Side-chain swaps in a minibinder against a bacterial ATPase

The target, a bacterial ATPase or one domain of it: MSDAARLVMLGSAGLAEGFSLIGAEVHADADPARVEAVLADLWASGDAALVLLEAHLARSEGEWLRRLRNEGGRIVVTELPPLAAPDNYAPVVDEVVQAVLGPEALRCQT

The starting binder, 85 residues long: SIEELVDSAFYAVYALYQAIREAFRPSERTLRMVREILERAAEILLRMREEGRRSEEAYEKLAEELLKNFPEDWREIMEELMKES

Predicted structure:
């Protein structure tokens, strides 16, 4: 098939850097008008997409955001979990690594 | 620093994993696919902390390995999620 599926993130610059590294299209420090423009463009493109919104953007009152959240379909919009200290990932990363490799390592055997 | 970049990228993968569970209600098979990517990333991070302290070249190679395949892996996951929804 095509490379049409897209990962799009809109949020603070602190969170956007990591998403850019994993191949996301990022819009750092976007405002609600940028969210509306991006969603409209995604709809027009015909592409499937997962759109990750930082909480304050997810609460915006834009027409495209409301429509796509209610309808679902090929464009999925969801809210990112908050990160208390986006300029210091290390403690969170350490916790996740322990959770993933620690008790869950036995589950991966099946 | 490259350490900060790698940590932020790993967090982004973790955040995606959580978002997928919440937004898509994926099959157990698809969840396993995403979890395996997260587990591989976690194993590489542990190796970076052990081996990368001894050699900057080893650290950079492991960081490249961690980041190199994420876009393709993610694309494959998205394809599976769209088929299931």
């Amino acid at each position: 098939m095509s490379d049409a599926a897209r990962l799009v993130m809109l949020g603070s610059a602190g969170l956007a850097e990591g998403f850019s590294l994993i191949g996301a299209e990022v819009h750092a420090d976007a405002d609600p008008a940028r969210v509306e423009a991006v969603l409209a463009d995604l709809w027009a493109s015909g592409d499937a997409a997962l759109v990750l919104l930082e909480a304050h953007l997810a609460r915006s009152e834009g027409e495209w955001l409301r429509r796509l959240r209610n309808e679902g379909g090929r464009i999925v919009v969801t809210e990112l979990p908050p990160l208390a200290a986006p300029d210091n990932y290390a403690p969170v990363v350490d916790e996740v690594v322990q959770a993933v490799l620690g008790p869950e390592a036995l589950r991966c055997q099946t | 620093s490259i350490e900060e970049l790698v940590d932020s990228a790993f967090y982004a993968v973790y955040a995606l994993y959580q978002a997928i569970r919440e937004a898509f209600r994926p099959s157990e098979r698809t969840l396993r696919m995403v979890r395996e990517i997260l587990e591989r990333a976690a194993e590489i991070l542990l190796r970076m902390r052990e081996e990368g302290r001894r050699s900057e070249e080893a650290y950079e190679k492991l960081a490249e390995e961690l980041l190199k395949n994420f876009p393709e892996d993610w694309r494959e996951i998205m394809e599976e999620l769209m088929k299931e929804s």

The site is largely hydrophobic. The binder's first helix lies across target residues including Gly18, Phe19, Pro81 and Val93. Its second helix meets target Val100 and Leu101, and its third reaches the strands carrying target Ala5, Leu7 and Leu50. All structures and binding effects here are computed, not measured.

Each trial alters the parent sequence, meaning the best binder so far. Swapped residues always belong to the binder, and the residues they touch belong to the target.

What follows from swapping alanine 9 to leucine, tyrosine 14 to isoleucine and tryptophan 74 to leucine? Ala9 touches target Leu21, Tyr14 touches Val96, and Trp74 lies against Leu7 and Leu50.

Predicted affinity is about the same, so the parent sequence stays. In a shifted pose, Leu9 still meets Leu21, Ile14 moves to Tyr89 and Val92, and Leu74 has no steady partner. Gains and losses may cancel.

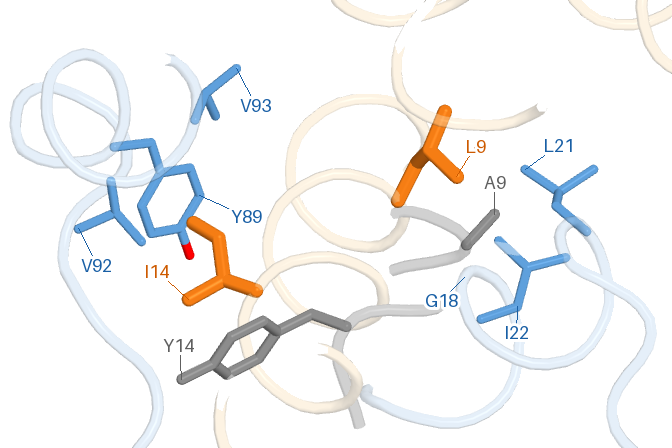
Alanine 9 to leucine and tyrosine 14 to isoleucine near target Leu21, Tyr89 and Val92, with the old binder overlaid on the new pose, old side chains gray, new ones orange and target residues blue. The close-ups each come from a single predicted structure, whose polar contacts are dashed; only those that persist from model to model count as bonds in the text.

How does the binder fare with alanine 15 to leucine, leucine 16 to phenylalanine and glutamate 39 to asparagine? Ala15 meets target Pro81, Leu16 meets Leu7 and Leu52, and Glu39 meets Val100.

Predicted affinity increases, and all three swaps enter the parent sequence. Binder Leu15 spans target Leu15 and Pro81, Phe16 touches Leu7 and Leu50, and Asn39 touches Leu101. Binder Ser8 gains a hydrogen bond to the target's Gly14 backbone. Leucine may fill hydrophobic space that alanine leaves empty, though its share cannot be separated.

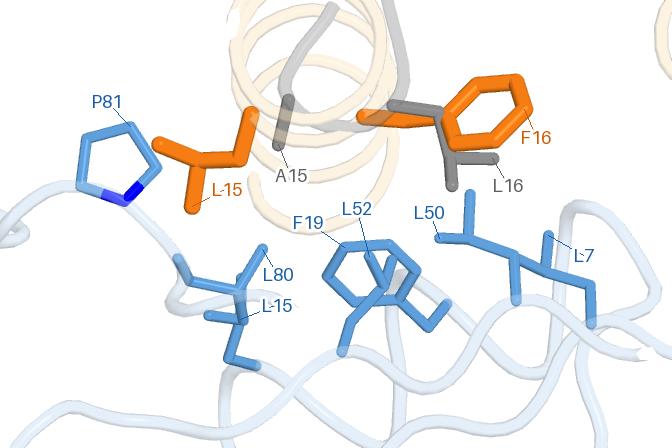
Leucine 16 to phenylalanine and alanine 15 to leucine among target Leu7, Leu15, Leu50 and Pro81.

What about leucine 5 to alanine, phenylalanine 24 to tryptophan and leucine 38 to methionine? Leu5 rests on target Glu17 and Phe24 on Leu50 and Val76, while Leu38 grazes Val100.

The variant scores below the parent sequence. Trp24 keeps the same partners and Met38 settles against Val100, but Ala5 hardly reaches the target. Lost packing at position 5 or extra bulk at 24 could be responsible.

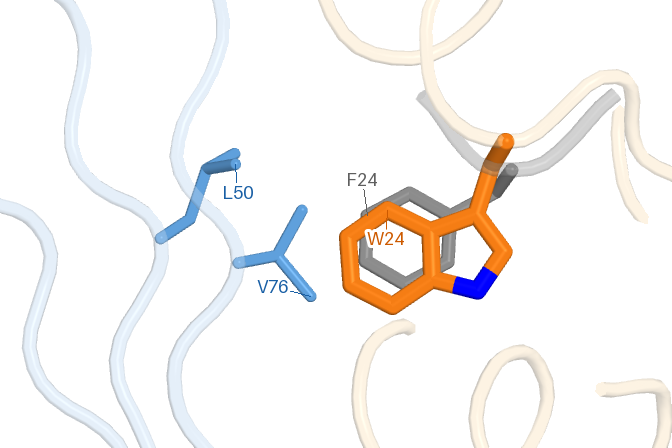
Phenylalanine 24 to tryptophan beside target Leu50 and Val76.

What comes of phenylalanine 10 to tyrosine, tyrosine 11 to asparagine and tryptophan 74 to proline? Phe10 contacts target Val93 and Val97, and Tyr11 contacts Leu83, Tyr89 and Val92. Trp74 covers Leu7 and Leu50 and hydrogen-bonds to the Ala5 backbone.

Predicted affinity decreases. The pose shifts, leaving Tyr10 on Tyr89, Asn11 on Leu83 alone and Pro74 with only faint contact. Lost aromatic surface probably matters, and proline may distort the third helix.

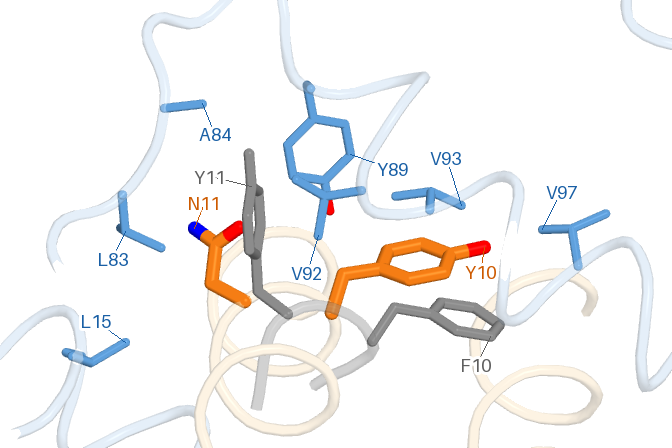
Tyrosine 11 to asparagine and phenylalanine 10 to tyrosine near target Leu83, Tyr89 and Val93.

How do alanine 19 to valine and alanine 63 to tryptophan compare with the parent sequence? Ala19 lightly touches target Leu52, Thr78 and Leu80, and Ala63 brushes Leu21.

Predicted affinity is lower. Both new side chains sit more fully against those partners, but binder Ala23 loses target Thr78 and binder Leu66 loses target Leu21. The added bulk seems to displace neighboring contacts.

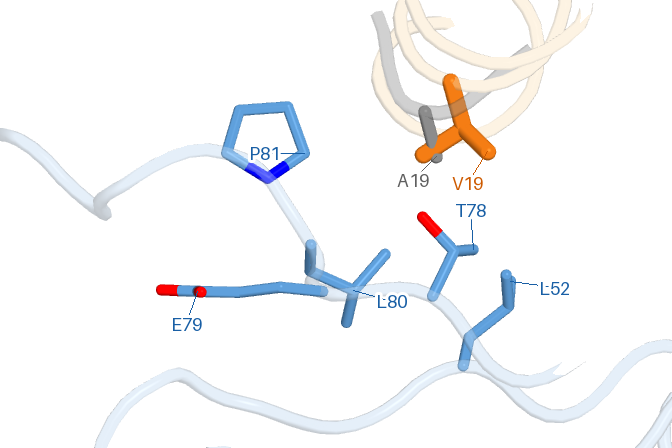
Alanine 19 to valine beside target Leu52, Thr78 and Leu80.

What is the effect of alanine 12 to tryptophan, phenylalanine 24 to tryptophan and tryptophan 74 to leucine? Ala12 sits against target Gly18 and Phe19, Phe24 against Leu50 and Val76, and Trp74 against Ala5, Leu7 and Leu50.

Predicted affinity decreases sharply, and the binder cannot be placed reliably. One plausible cause is that position 12 lies too close to the target helix to hold a large ring.

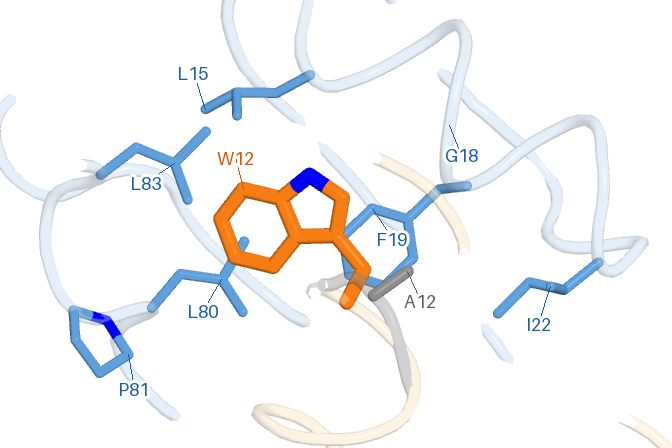
Alanine 12 to tryptophan with target Gly18, Phe19 and Ile22.

Where do leucine 15 to isoleucine, tyrosine 17 to leucine and tryptophan 74 to aspartate lead? Binder Leu15 touches target Leu15 and Pro81, Tyr17 has no steady partner, and Trp74 meets Ala5, Leu7 and Leu50.

This variant scores below the parent sequence. In a different pose, Ile15 adds Phe19 and Leu17 finds Val96, but Asp74 makes no lasting contact. A small charged group probably suits the leucine patch poorly.

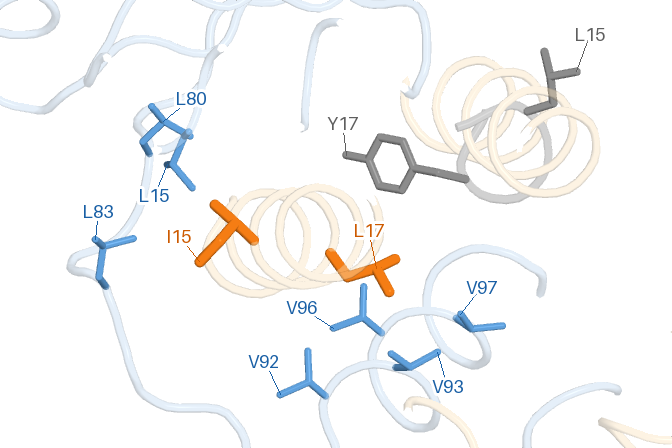
Leucine 15 to isoleucine and tyrosine 17 to leucine near target Leu15 and Val96, with the old binder overlaid on the new pose.

What happens with leucine 38 to tyrosine and glutamate 79 to lysine? Leu38 grazes target Val100, and Glu79 has no regular contact.

Predicted affinity is essentially unchanged, and neither swap is kept. Tyr38 rests on Val100 and Lys79 forms a salt bridge with Asp3, while binder Phe24 loses target Leu50. That loss may offset the new contacts.

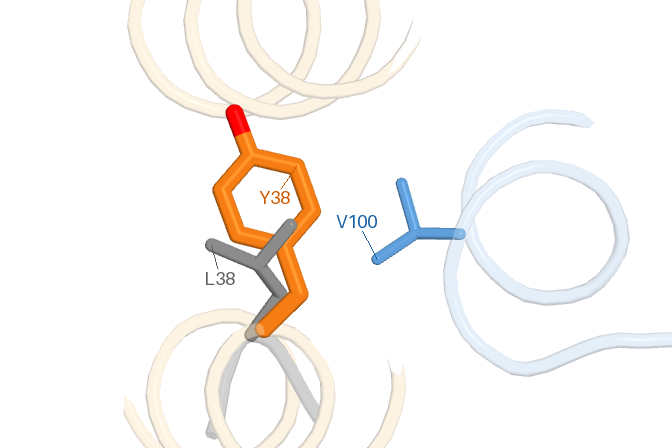
Leucine 38 to tyrosine beside target Val100.

How does alanine 12 to leucine do alongside leucine 45 to arginine? Ala12 faces target Gly18 and Phe19, and Leu45 just reaches Leu21.

Predicted affinity is far lower, and no dependable pose emerges. Crowding at position 12 is a likely cause, although a charge beside target Leu21 could also hurt.

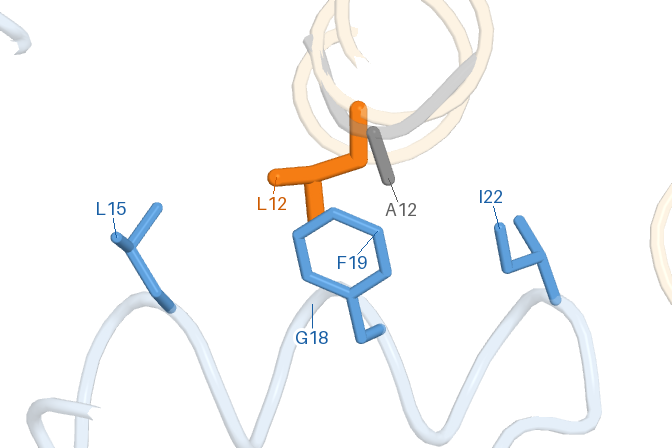
Alanine 12 to leucine with target Leu15, Gly18, Phe19 and Ile22.

What results from alanine 12 to isoleucine with tryptophan 74 to isoleucine? Ala12 meets target Gly18 and Phe19, and Trp74 meets Ala5, Leu7 and Leu50.

The pair scores far below the parent sequence. Ile12 adds Ile22 and Ile74 retains only Leu7, while binder Leu5, Ser8 and Ala9 lose contacts along the target helix carrying Gly18. The branched residue at 12 may wedge the helices apart even as it gains a partner.

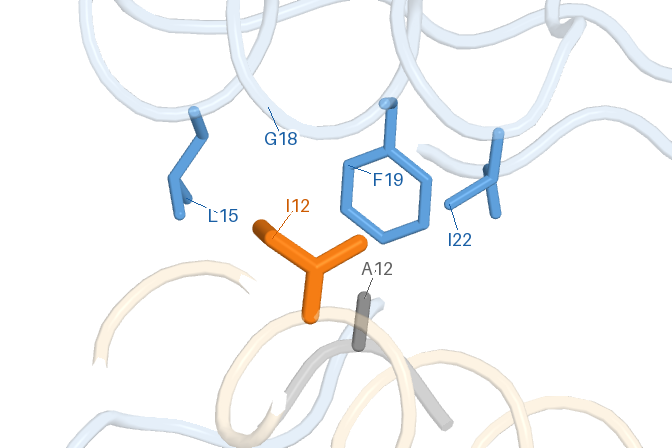
Alanine 12 to isoleucine beside target Gly18, Phe19 and Ile22.

What do glutamine 18 to methionine, isoleucine 20 to glutamine and alanine 63 to leucine do together? Gln18 lies on target Pro81, while Ile20 skims Leu50 and Ala63 skims Leu21.

Predicted affinity decreases greatly. The binder's placement is uncertain, and the modest original contacts do not explain so large an effect.

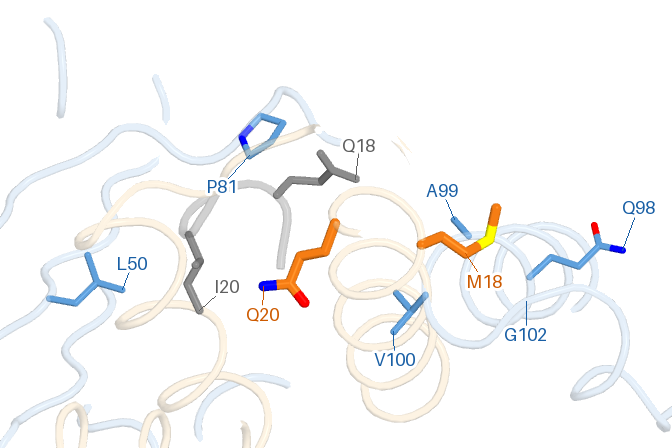
Glutamine 18 to methionine and isoleucine 20 to glutamine near target Leu50 and Pro81, with the variant overlaid on the earlier pose.

How does the design respond to phenylalanine 16 to leucine and leucine 67 to arginine? Phe16 touches target Leu7 and Leu50, and Leu67 brushes the stretch from Ser20 to Gly23.

Predicted affinity is far higher, and this becomes the parent sequence. Leu16 touches Leu7, and Arg67 hydrogen-bonds to the Ser20 backbone. Binder Trp74 gains a hydrogen bond to the target's Arg6 backbone, and binder Met78 reaches target Ala49. Arginine's long reach may help anchor the third helix, and the smaller residue at 16 may let it settle, but neither swap is tested alone.

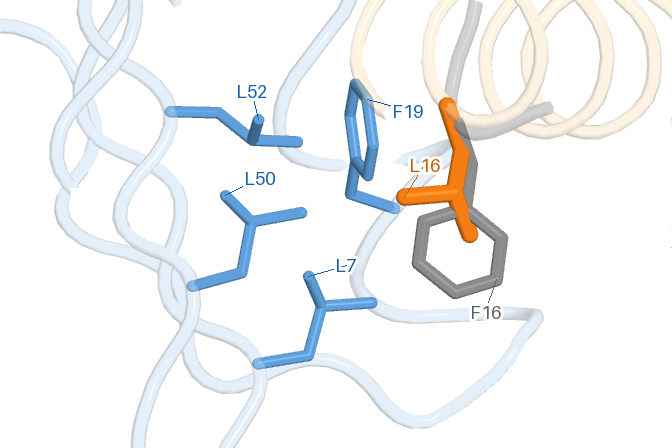
Phenylalanine 16 to leucine among target Leu7, Phe19, Leu50 and Leu52.

What about valine 6 to methionine with methionine 78 to glutamate? Val6 grazes target Leu21, and Met78 lies across Ala5, Ala48 and Ala49.

Predicted affinity is much lower. Neither new residue holds a steady contact, the pose shifts, and binder Ser8 loses its hydrogen bonds to the target backbone at Gly14 and Gly18. The alanine patch probably offers little to compensate for burying a charge.

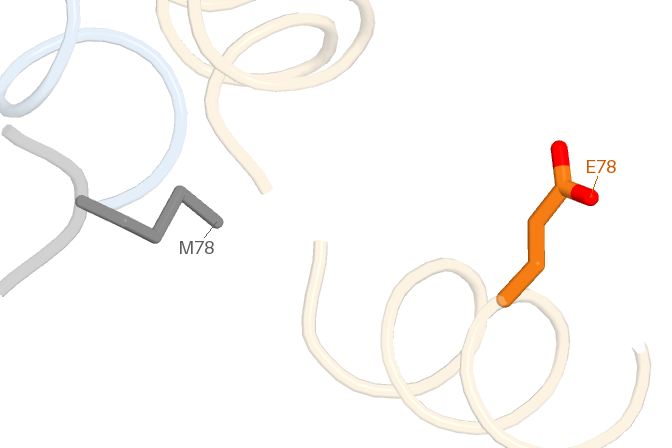
Methionine 78 to glutamate, with the old binder overlaid on the new pose and no target residue near enough to draw.

What follows from isoleucine 20 to valine, phenylalanine 24 to tryptophan and asparagine 39 to valine? Ile20 skims target Leu50, Phe24 covers Leu50 and Val76, and Asn39 now touches Val100 and hydrogen-bonds to its backbone.

The result scores far below the parent sequence. In a shifted pose, Val20 still skims Leu50 and Trp24 only brushes Gly72. Val39 touches Val100 and Leu101, but its side chain cannot hydrogen-bond. Both the displaced ring and the missing bond may contribute.

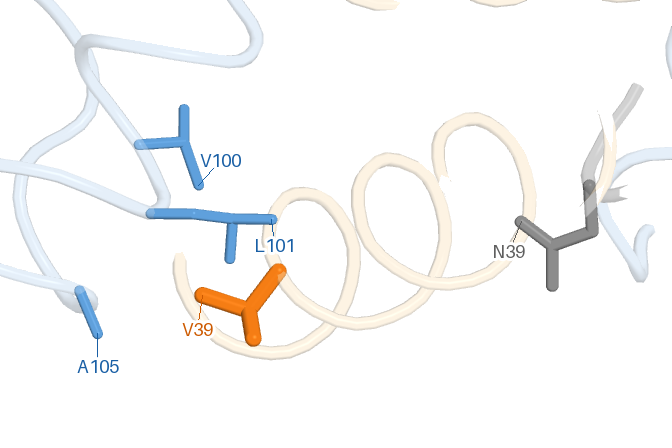
Asparagine 39 to valine near target Val100 and Leu101, with the old binder overlaid on the new pose.

How do alanine 63 to lysine and arginine 67 to tyrosine fare? Ala63 lightly touches target Leu21, and Arg67 bonds to the Ser20 backbone.

Predicted affinity stays about level, so the parent sequence stands. Both new residues lean on Leu21, and Tyr67 keeps the bond to Ser20. This suggests that a long hydrogen-bond donor matters more at 67 than arginine itself.

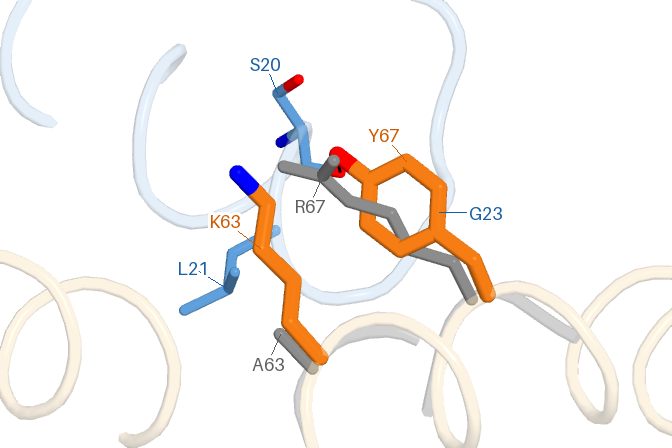
Arginine 67 to tyrosine and alanine 63 to lysine beside target Ser20, Leu21 and Gly23.

What is the effect of alanine 23 to serine and leucine 46 to isoleucine? Ala23 contacts target Thr78, and Leu46 contacts Leu101.

Predicted affinity decreases steeply. The pose shifts, Ser23 has no steady partner and Ile46 scarcely reaches Leu101. Added polarity or altered branching may upset a close fit, though the contacts only partly explain the size of the drop.

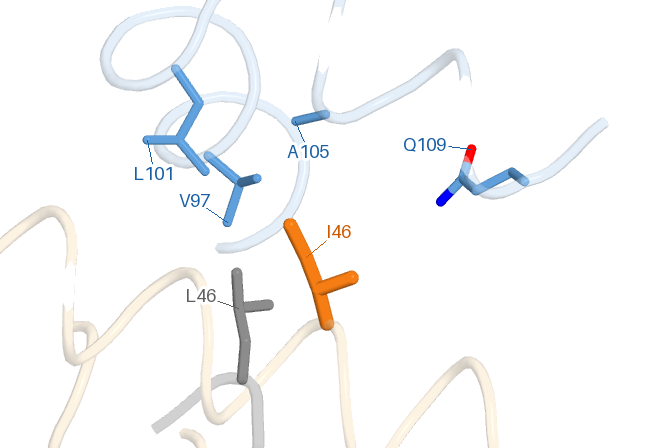
Leucine 46 to isoleucine near target Val97, Leu101 and Ala105.

What comes of alanine 12 to isoleucine, methionine 48 to valine and tryptophan 74 to tyrosine? Ala12 faces target Gly18 and Phe19, and Met48 touches Leu21. Trp74 covers Ala5, Arg6, Leu7 and Leu50, bonding to the Arg6 backbone.

This combination scores far below the parent sequence. Tyr74 preserves all but the Leu50 contact, and Val48 loses Leu21. Ile12 again adds Ile22 while binder Ser8 loses its hydrogen bonds, which fits crowding at position 12.

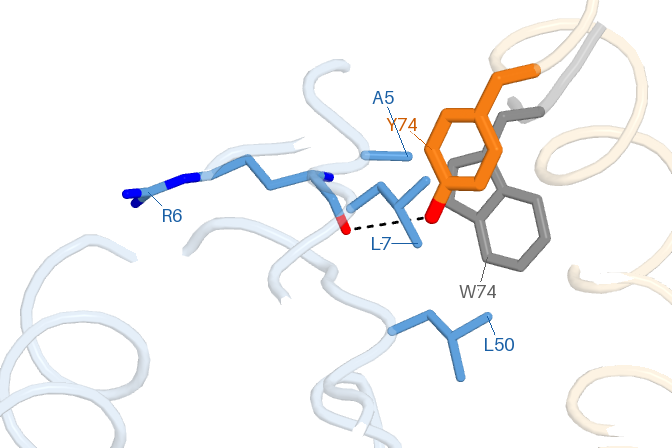
Tryptophan 74 to tyrosine beside target Ala5, Arg6, Leu7 and Leu50.

Where do valine 6 to phenylalanine, leucine 15 to valine and alanine 19 to histidine lead? Val6 grazes target Leu21, binder Leu15 meets target Leu15 and Pro81, and Ala19 brushes Leu52 and Thr78.

Predicted affinity is far lower. Phe6 has no stable contact, Val15 meets Leu83 instead, and His19 hydrogen-bonds to Thr78. As with valine at 19, binder Ala23 loses target Thr78, so a larger residue here may prop the helix away.

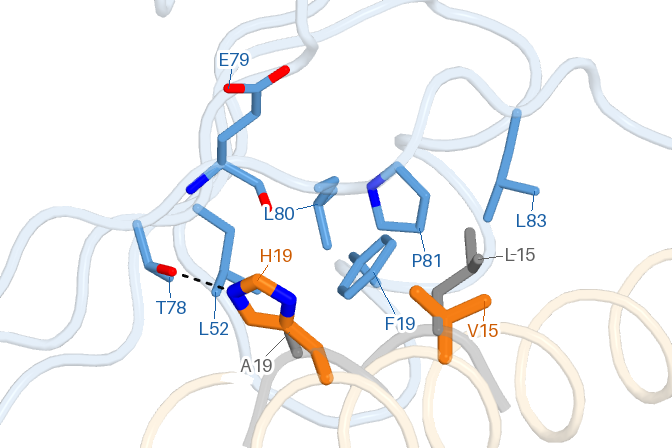
Leucine 15 to valine and alanine 19 to histidine near target Thr78, Pro81 and Leu83.

What happens with asparagine 39 to glutamate, arginine 67 to leucine and tryptophan 74 to aspartate? The old residues hydrogen-bond to the target backbone at Val100, Ser20 and Arg6, respectively.

Predicted affinity decreases by a wide margin. The pose shifts and those bonds disappear. Glu39 still touches Val100, Leu67 has no steady partner, and Asp74 bonds to the Gly23 backbone instead. Losing the donors along with tryptophan's broad ring is the likely reason.

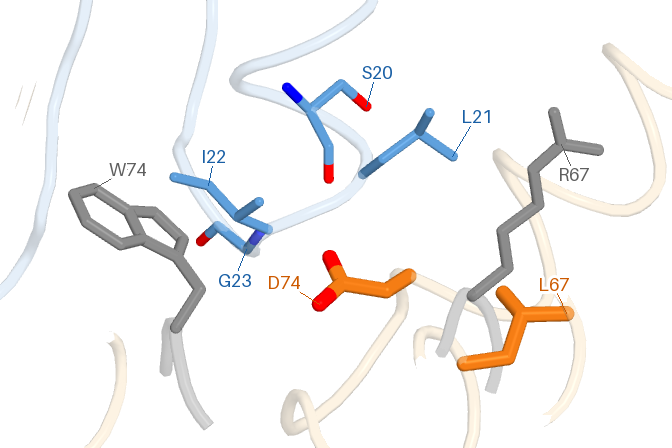
Tryptophan 74 to aspartate and arginine 67 to leucine near target Ser20 and Gly23, with the old binder overlaid on the new pose.

The best design overall comes from the twelfth trial: SIEELVDSAFYAVYLLYQAIREAFRPSERTLRMVREILNRAAEILLRMREEGRRSEEAYEKLAEELRKNFPEDWREIMEELMKES

It carries alanine 15 to leucine, glutamate 39 to asparagine and leucine 67 to arginine, with position 16 back at its original leucine. Its predicted affinity is far higher than the starting binder's, and its interface is modelled with confidence.

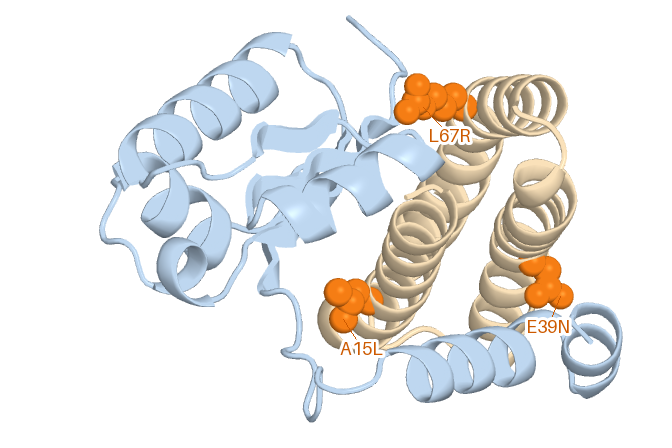
The whole final complex, with the target pale blue, the binder pale orange and side chains that differ from the start as orange spheres.

The predictions favor a close hydrophobic fit along the binder's first helix. Phe10 and Tyr11 lie around target Val93, leucine at 15 spans target Leu15 and Pro81, and Phe24 covers target Leu50 and Val76, while alanines at 12, 19 and 23 appear to let the surfaces approach. On the other helices, Leu46 meets target Leu101, and Trp74 and Met78 cover the target's strands. The predictions also favor side chains that hydrogen-bond to the target backbone: serine at 8, asparagine at 39, arginine or tyrosine at 67, and tryptophan at 74.

Because swaps come in groups, each preference is an inference, and one variant with leucine at 74 does hold level. The clearest thing to avoid is bulk at 12, since every variant enlarged there scores far below its parent sequence. The predictions also disfavor variants with larger residues at 19, tryptophan at 24, proline at 74, or an acidic side chain at 74 or 78.